# A nanobody against a CGNR zinc finger protein, side chain by side chain

A glutamate sits on a helix of this target, a CGNR zinc finger domain-containing protein from Glycomyces, offering a negative charge in a site otherwise rich in arginines. The starting nanobody meets it with two of its binding loops, CDR1 and CDR2, while CDR3 reaches across to neighboring helices.

Target sequence: MANVGNTRAEILARVPLALVNTFHTRRGKTCDDLTAPGQLADWLGSAATELATPLPESALRGVTEDDLRDARELRDAVRSIIAAFVDGRVPDGESRRRLNRRAAAAPGWPQLHWDRMPVREHHSDAPPLSAALAEVAGIAVDLFASEARESITACASPECIRYFAKVDPRRKWCSLECGNRARVTRHYRKHHR

Starting nanobody: QVQLQESGGGLVQAGGSLRLSCAASGSTLSINSMGWYRQAPGKQRELVAHSFSDGDTYYADSVKGRFTISRDNAKNTVYLQMNSLKPEDTAVYYCNAYLSNIFGDQYEYWGQGTQVTVSS

Modelled complex:
């Protein structure tokens, strides 16, 4: 659901970047927040506020190793496409094909529900996890196919591999933490040659 | 609503030690980093020590070697061990935390402050 107070770039980038940034760095080493089904369930539970696919607790309790593999493959494909675009390169065909296959894996359609107020519902015949991952993939397709992709920026903090949607041209970092790290690093170097 | 609860302040003689604690509660957000600031009467609030999410730390020059920041992520708690205290360390000490959700929305929280008084 679109947030009226946010830019289109911020809206389209929220879920794809949240997925991509589950792979990050710690002390110069890569870390992965999606290594167990329970971690994927937690991530989906948090992401559900931005998805049309219903994700009841019963579905989240049923996350499987296959779901985890599918989510990681989607994340890595989306990340590879972002990395190429940010570097001024054409994304590799395999990453694009994986993204498209995931988007197509659980077709959905809008339904209008109208009891007291009209509500757009997302309907799919697929299991909830498959439908949710396909929805995330579809959002990533929309992001890349629109001008919103041009806002995607690599964090300027040393050794950070996160991406963010840069809508303020002065923003250099993915987070306040990375900004604080850069400021304290410069202070230390000035006073400890 | 997120709450930062400081404890461990008090009155201590110069050369003594104190250990401050700050526990974050009421959050479903990930705690990215936590740290300590202090403000003496008539002075600007200054950074004392900071613990980043990856375990890296920063210390102000005035406390380096005397203070140690540590973190217990399971308890969402940060500690400041203050040794060899000097009258110049007298201040209100504030806990500060940066929290985020998976979308990268950033939230900054401050504790109420705890008084540290170092007598000569």
């Amino acid at each position: 659901m679109a947030n009226v107070g946010n830019t289109r770039a911020e809206i389209l980038a929220r879920v794809p970047l949240a997925l991509v940034n589950t792979f990050h760095t710690r002390r110069g080493k890569t870390c992965d927040d999606l290594t167990a089904p329970g971690q994927l369930a937690d991530w989906l539970g948090s992401a559900a506020t931005e998805l049309a696919t219903p994700l009841p607790e019963s579905a989240l309790r049923g996350v499987t190793e296959d779901d985890l593999r599918d989510a990681r493959e989607l994340r890595d494909a989306v990340r590879s496409i972002i990395a190429a675009f940010v570097d001024g390169r054409v994304p590799d065909g395999e990453s694009r094909r994986r993204l498209n296959r995931r988007a197509a894996a659980a077709p959905g359609w809008p339904q209008l529900h109208w009891d007291r107020m009209p509500v757009r519902e997302h309907h799919s015949d697929a299991p909830p996890l498959s439908a949710a991952l396909a929805e995330v993939a579809g959002i990533a397709v929309d992001l890349f196919a629109s001008e919103a992709r041009e806002s995607i920026t690599a964090c300027a903090s040393p050794e950070c591999i996160r991406y963010f949607a840069k809508v303020d041209p002065r923003r250099k970092w993915c987070s306040l933490e990375c900004g604080n790290r850069a400021r304290v690093t410069r202070h230390y170097r000035k006073h400890h040659r | 609503q997120v709450q930062l609860q400081e404890s461990g302040g008090g009155l201590v003689q110069a050369g003594g030690s104190l250990r401050l604690s700050c526990a974050a509660s009421g959050s479903t957000l990930s705690i990215n980093s936590m740290g300590w600031y202090r403000q003496a009467p008539g002075k600007q609030r200054e950074l004392v020590a900071h613990s980043f999410s990856d375990g890296d730390t920063y210390y102000a020059d005035s406390v380096k070697g005397r203070f140690t920041i540590s973190r217990d992520n399971a308890k969402n708690t940060v500690y400041l061990q203050m040794n060899s205290l000097k009258p110049e360390d007298t201040a209100v000490y504030y806990c500060n935390a940066y929290l985020s959700n998976i979308f990268g929305d950033q939230y900054e929280y401050w504790g109420q402050g705890t008084q540290v008084t170092v007598s000569s």

All structures and changes in binding described here are computed, not measured. Numbering runs sequentially along each chain and follows no antibody scheme. Each round is compared with the reference, the best design so far. Substituted residues belong to the nanobody, and the partners they touch belong to the target.

## The CDR2 and CDR3 contacts

Round 1 combines F52N and D105E. F52 lies against the target's glutamate, E177, as well as R181 and V184, and D105 forms a salt bridge with R14. The pair is disfavored by the calculation, and no reliable pose emerges. Losing the ring's broad packing surface is a plausible cause, though the longer acid may contribute.

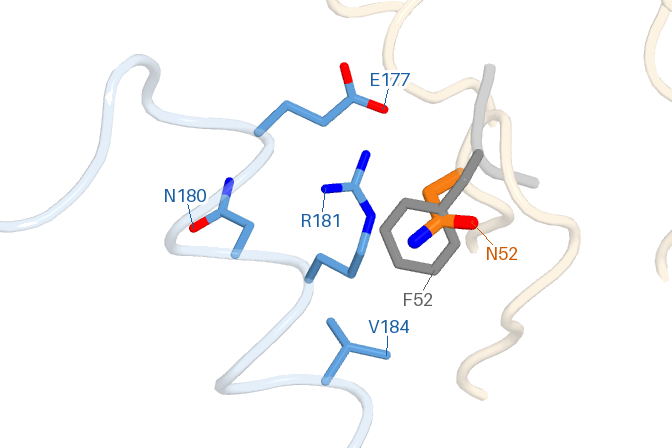
F52N near E177, N180, R181 and V184, with the old side chain gray, the new one orange and target residues blue. In every panel, a dashed line is a polar contact in that particular model; the text counts only contacts that most of the models share.

Round 2 tries Y58I and F103E. Y58 touches V184 and hydrogen-bonds to H187, while F103 rests among R14, V15, A18, A47 and E50. This variant ranks lower, again without a dependable pose. A glutamate may be poorly suited to a partly nonpolar patch that already contains an acid.

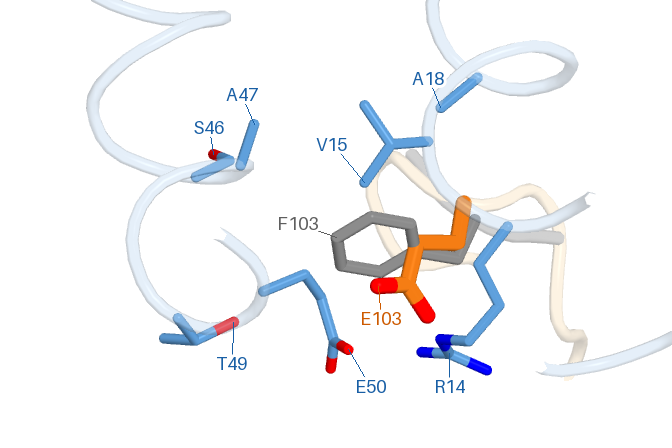
F103E laid onto the earlier pose, near R14, V15, A18, A47 and E50.

In round 3, S53Y replaces a serine hydrogen-bonded to E177, and I102F replaces an isoleucine nestled against A18, W43, S46 and A47. Together they are predicted to be deleterious. The pose is too uncertain to show which larger side chain is responsible.

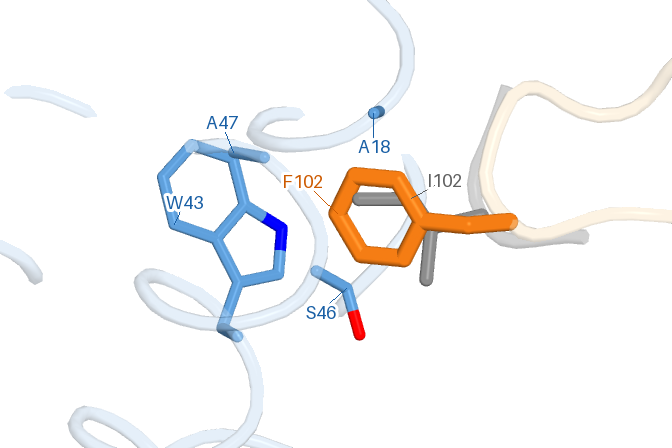
I102F beside A18, W43, S46 and A47.

## Around the target's L176 and E177

Round 4 makes one substitution, Q106S. The glutamine contacts S175 and L176 and hydrogen-bonds to the L176 backbone. The variant is predicted to bind more tightly and becomes the reference. Serine keeps those interactions, and the nanobody's Y98 now also reaches E177. A shorter side chain probably makes the same bond with less flexibility to give up.

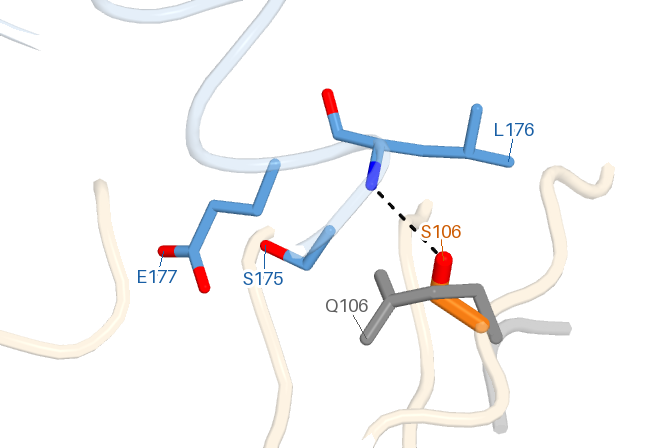
Q106S next to S175, L176 and E177.

Round 5 tests Y98H, at a tyrosine spanning L176, E177 and N180. The calculation disfavors it. Histidine still meets L176 and N180 but loses E177, suggesting that the smaller ring covers too little of this helix.

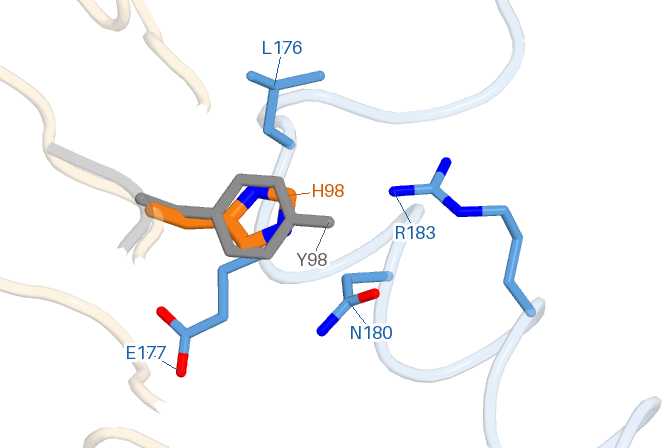
Y98H with L176, E177, N180 and R183.

Round 6 pairs D56E with S106I. D56 forms salt bridges with R27 and R181, and S106 holds the L176 backbone. The design is predicted to bind far more weakly. The pose shifts: E56 retains only R181, I106 moves over to R183, and the nanobody's S33 and S53 lose contacts with E177. Isoleucine has no hydroxyl to offer the backbone, which may explain part of the damage.

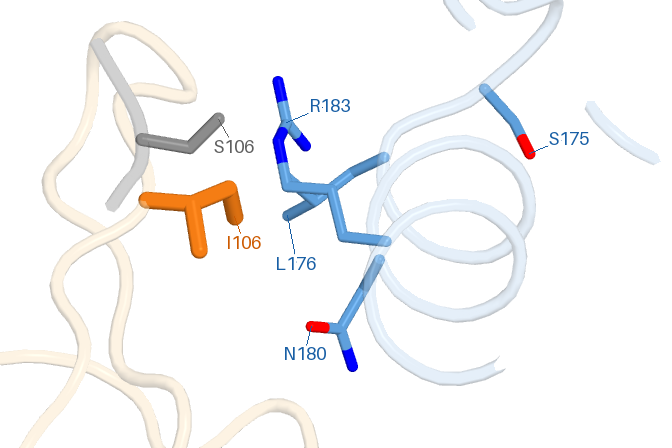
S106I among S175, L176, N180 and R183.

Round 7 brings S33N, at a serine touching E177, together with D105E, at the salt bridge to R14. The combination is predicted to be harmful. E105 keeps the bridge and N33 bonds to N180 and the E177 backbone, but the nanobody's S53 loses its hydrogen bonds to E177. The new bonds may be a poor trade for the old.

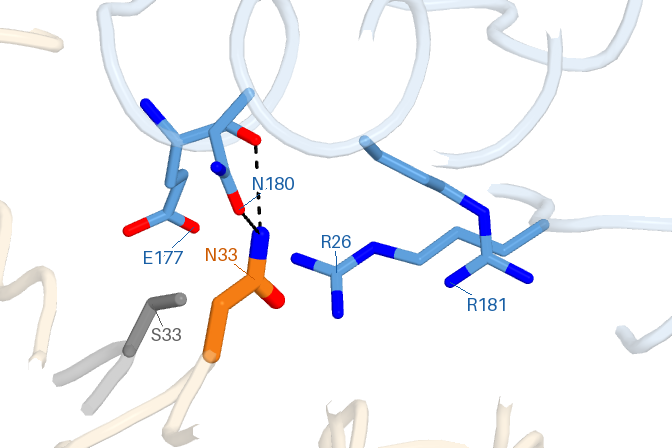
S33N near R26, E177, N180 and R181.

## The target's R26 strand and W43 patch

Round 8 combines D54Q and I102F. D54 contacts R26 and R27 and pairs with R181, while I102 sits against A18, W43, S46 and A47. The calculation strongly favors this design, making it the new reference. Q54 gives up the salt bridge but hydrogen-bonds to T25 and pairs backbone to backbone with R27, and the nanobody's S53 gains a backbone bond to R26. F102 fills the same patch with a larger ring.

Either substitution could supply the gain. Since I102F also appeared in round 3, S53Y becomes the likelier culprit there.

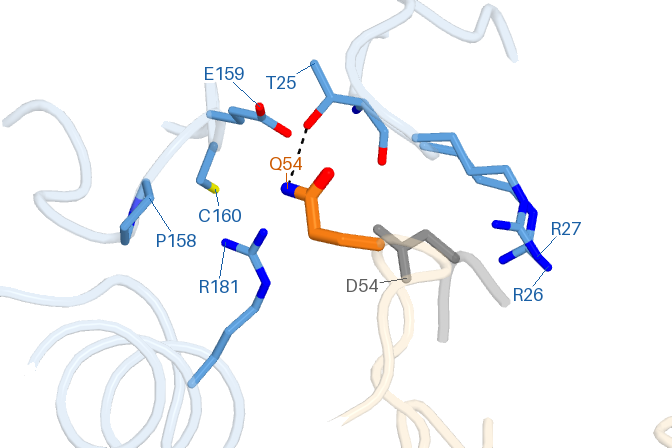
D54Q alongside T25, R26, R27 and R181.

Round 9 tries F102Y on that W43 patch, plus Y107L at a residue that only grazes L176. The result is predicted to be neutral, so the reference stays. Y102 keeps A18 and W43 and trades S46 and A47 for T22 and a hydrogen bond to the target's D33. L107 remains peripheral. The patch seems able to accommodate either ring.

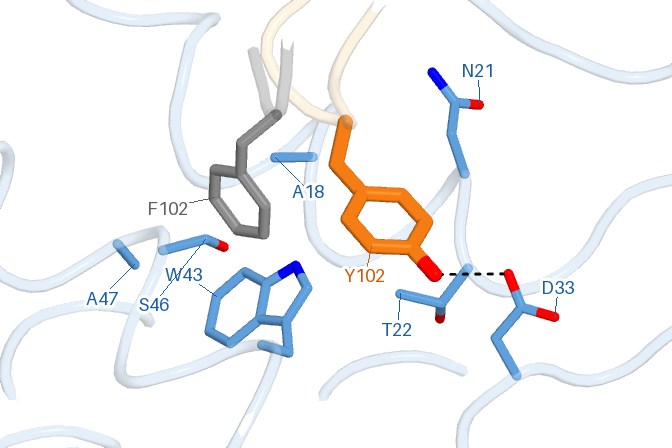
F102Y with A18, T22, D33, W43, S46 and A47.

## CDR1 and the target's glutamate

Round 10 shrinks two residues that touch E177, through N32G and S33A. The pair is predicted to be harmless, but is not carried forward. G32 hardly reaches the glutamate, A33 keeps contact and bonds to it through the backbone, and the nanobody's Y37 and Y98 gain hydrogen bonds to N180. These may offset whatever is lost.

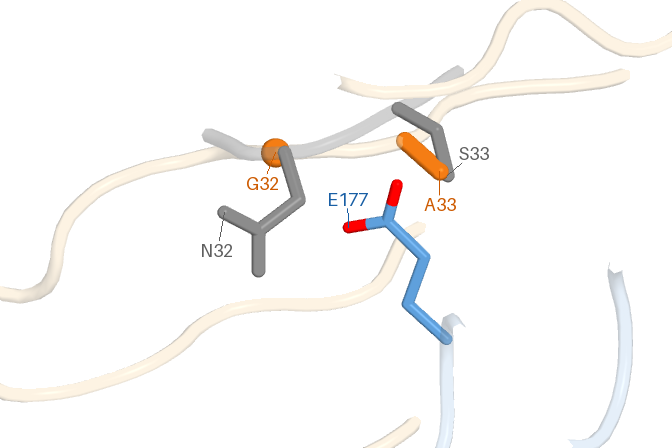
N32G and S33A beside E177.

Round 11 introduces N32R and H50V. N32 leans on E177, whereas H50 just brushes N180. The variant ranks higher and takes over as the reference. R32 forms a salt bridge with E177, despite the target's positively charged R162 nearby, and V50 makes only marginal contact with V184. The charge pair is the more obvious explanation, though neither substitution is tested alone.

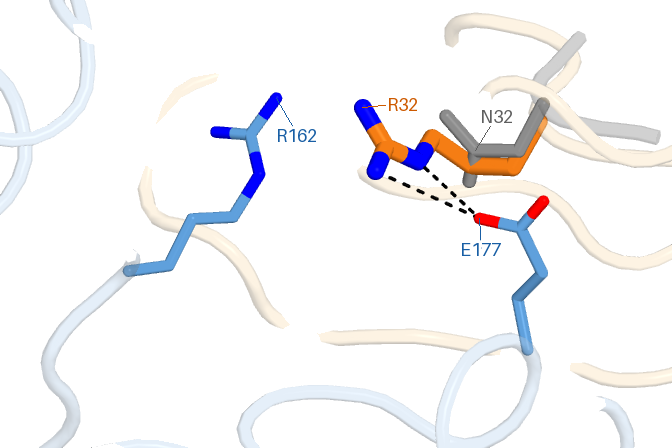
N32R with E177 and R162.

## The CDR3 base and the CDR2 turn

Round 12 joins Y98H to S106Y, altering the ring over L176, E177 and N180 and the serine bonded to the L176 backbone. Predicted binding is much weaker. H98 now touches only L176, and Y106 reaches R171 but loses the backbone bond. The drop exceeds that for Y98H alone in an earlier design, hinting that bulk at 106 adds to the cost.

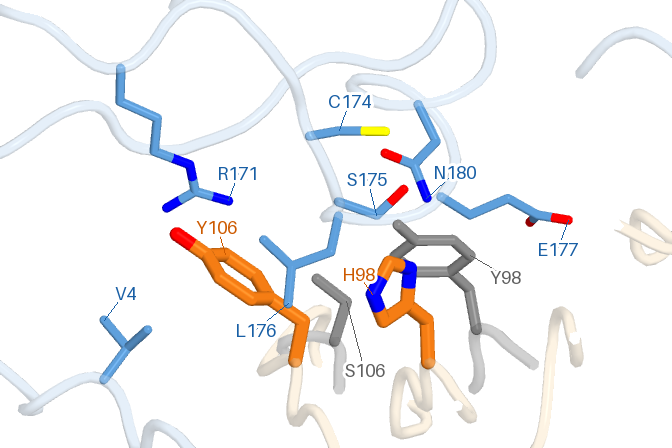
S106Y and Y98H near R171, S175, L176, E177 and N180.

Round 13 tests G55L, at a glycine that scarcely contacts R26 and R27. The substitution is predicted to be strongly deleterious. Leucine packs against both arginines and adds a backbone bond to R27, so the contacts do not explain the result. Perhaps the turn needs a backbone shape that glycine adopts more easily.

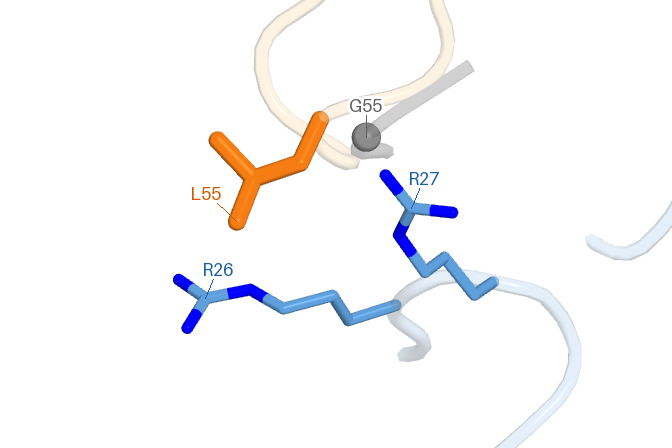
G55L against R26 and R27.

Round 14 makes S33Y and D56R, changing a small residue against E177 and the acid paired with R181. The design ranks far lower and has no trustworthy pose. Arginine facing arginine would be repulsive, and tyrosine may crowd E177, but their effects cannot be separated.

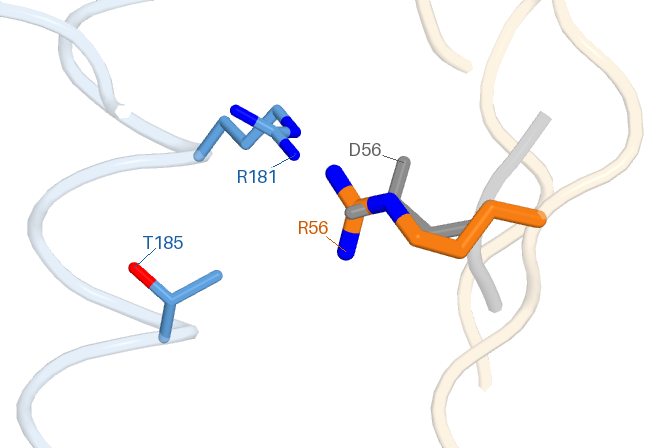
D56R laid onto the earlier pose, near R181 and T185.

Round 15 combines Q54W and F102M. Q54 links T25, R27 and R181, and F102 covers the W43 patch. The calculation heavily disfavors the pair and cannot place the nanobody with confidence. Tryptophan may be too bulky for the strand contact, and flexible methionine may be a poor stand-in for a ring.

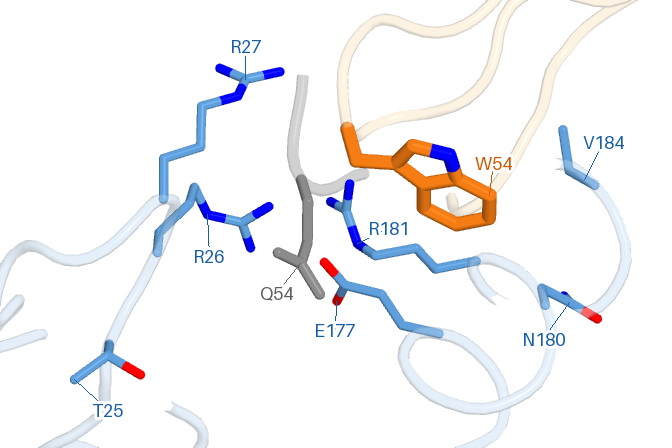
Q54W near T25, R26, R27, E177 and R181.

Round 16 applies R32D and S53Y to residues that hold E177, by a salt bridge and by hydrogen bonds respectively. The variant is predicted to bind more weakly. D32 puts an acid beside an acid. Y53 keeps its backbone bonds and packs against H24 and R26, but loses the side-chain bond to E177. Both changes plausibly loosen the modelled grip on the glutamate.

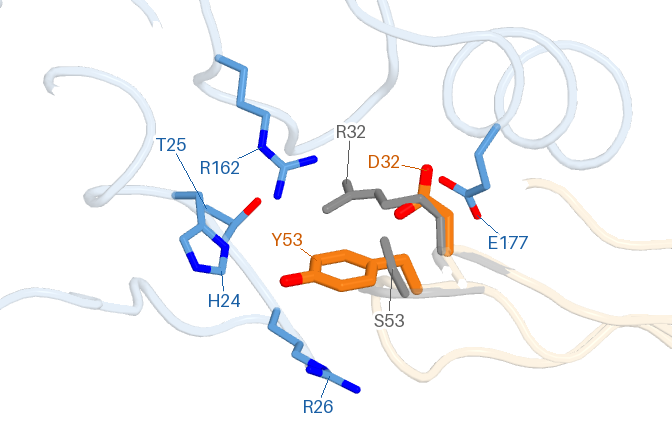
R32D and S53Y with H24, R26, R162 and E177.

## The interface as a whole

The best design is the reference from round 11, carrying N32R, H50V, D54Q, I102F and Q106S. It ranks far higher than the starting nanobody, and its interface is predicted with confidence.

Final nanobody: QVQLQESGGGLVQAGGSLRLSCAASGSTLSIRSMGWYRQAPGKQRELVAVSFSQGDTYYADSVKGRFTISRDNAKNTVYLQMNSLKPEDTAVYYCNAYLSNFFGDSYEYWGQGTQVTVSS

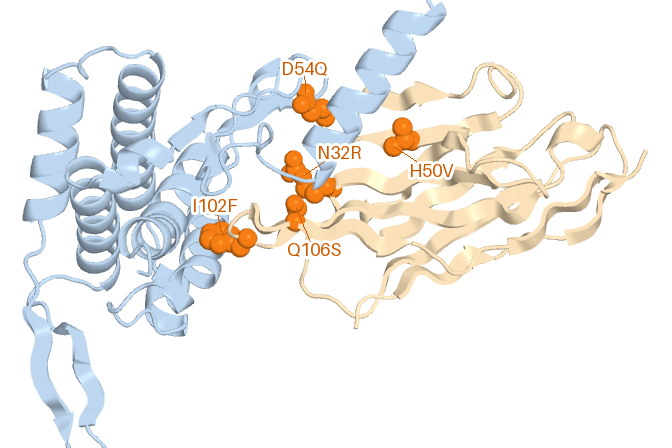
The final complex, with the target pale blue, the nanobody pale orange and side chains that differ from the start as orange spheres.

The predictions favor a binder that surrounds the target's E177 with arginine at 32, a small residue at 33 and serine at 53. Along the same helix, they favor aromatic rings at 52, 58 and 98, aspartate at 56 facing R181, and serine at 106 to bond to the L176 backbone. Glutamine at 54 suits the target's T25 to R27 stretch, with glycine beside it at 55. On the neighboring helices, phenylalanine or tyrosine at 102 covers W43, while the nanobody's F103 and D105 engage R14.

The predictions argue against replacing G55 with leucine or shrinking Y98 to histidine, each tested alone. With less certainty, because the substitutions came in pairs, they also discourage bulk at 33, 53, 54 and 106, acids at 32 and 103, and a positive charge at 56.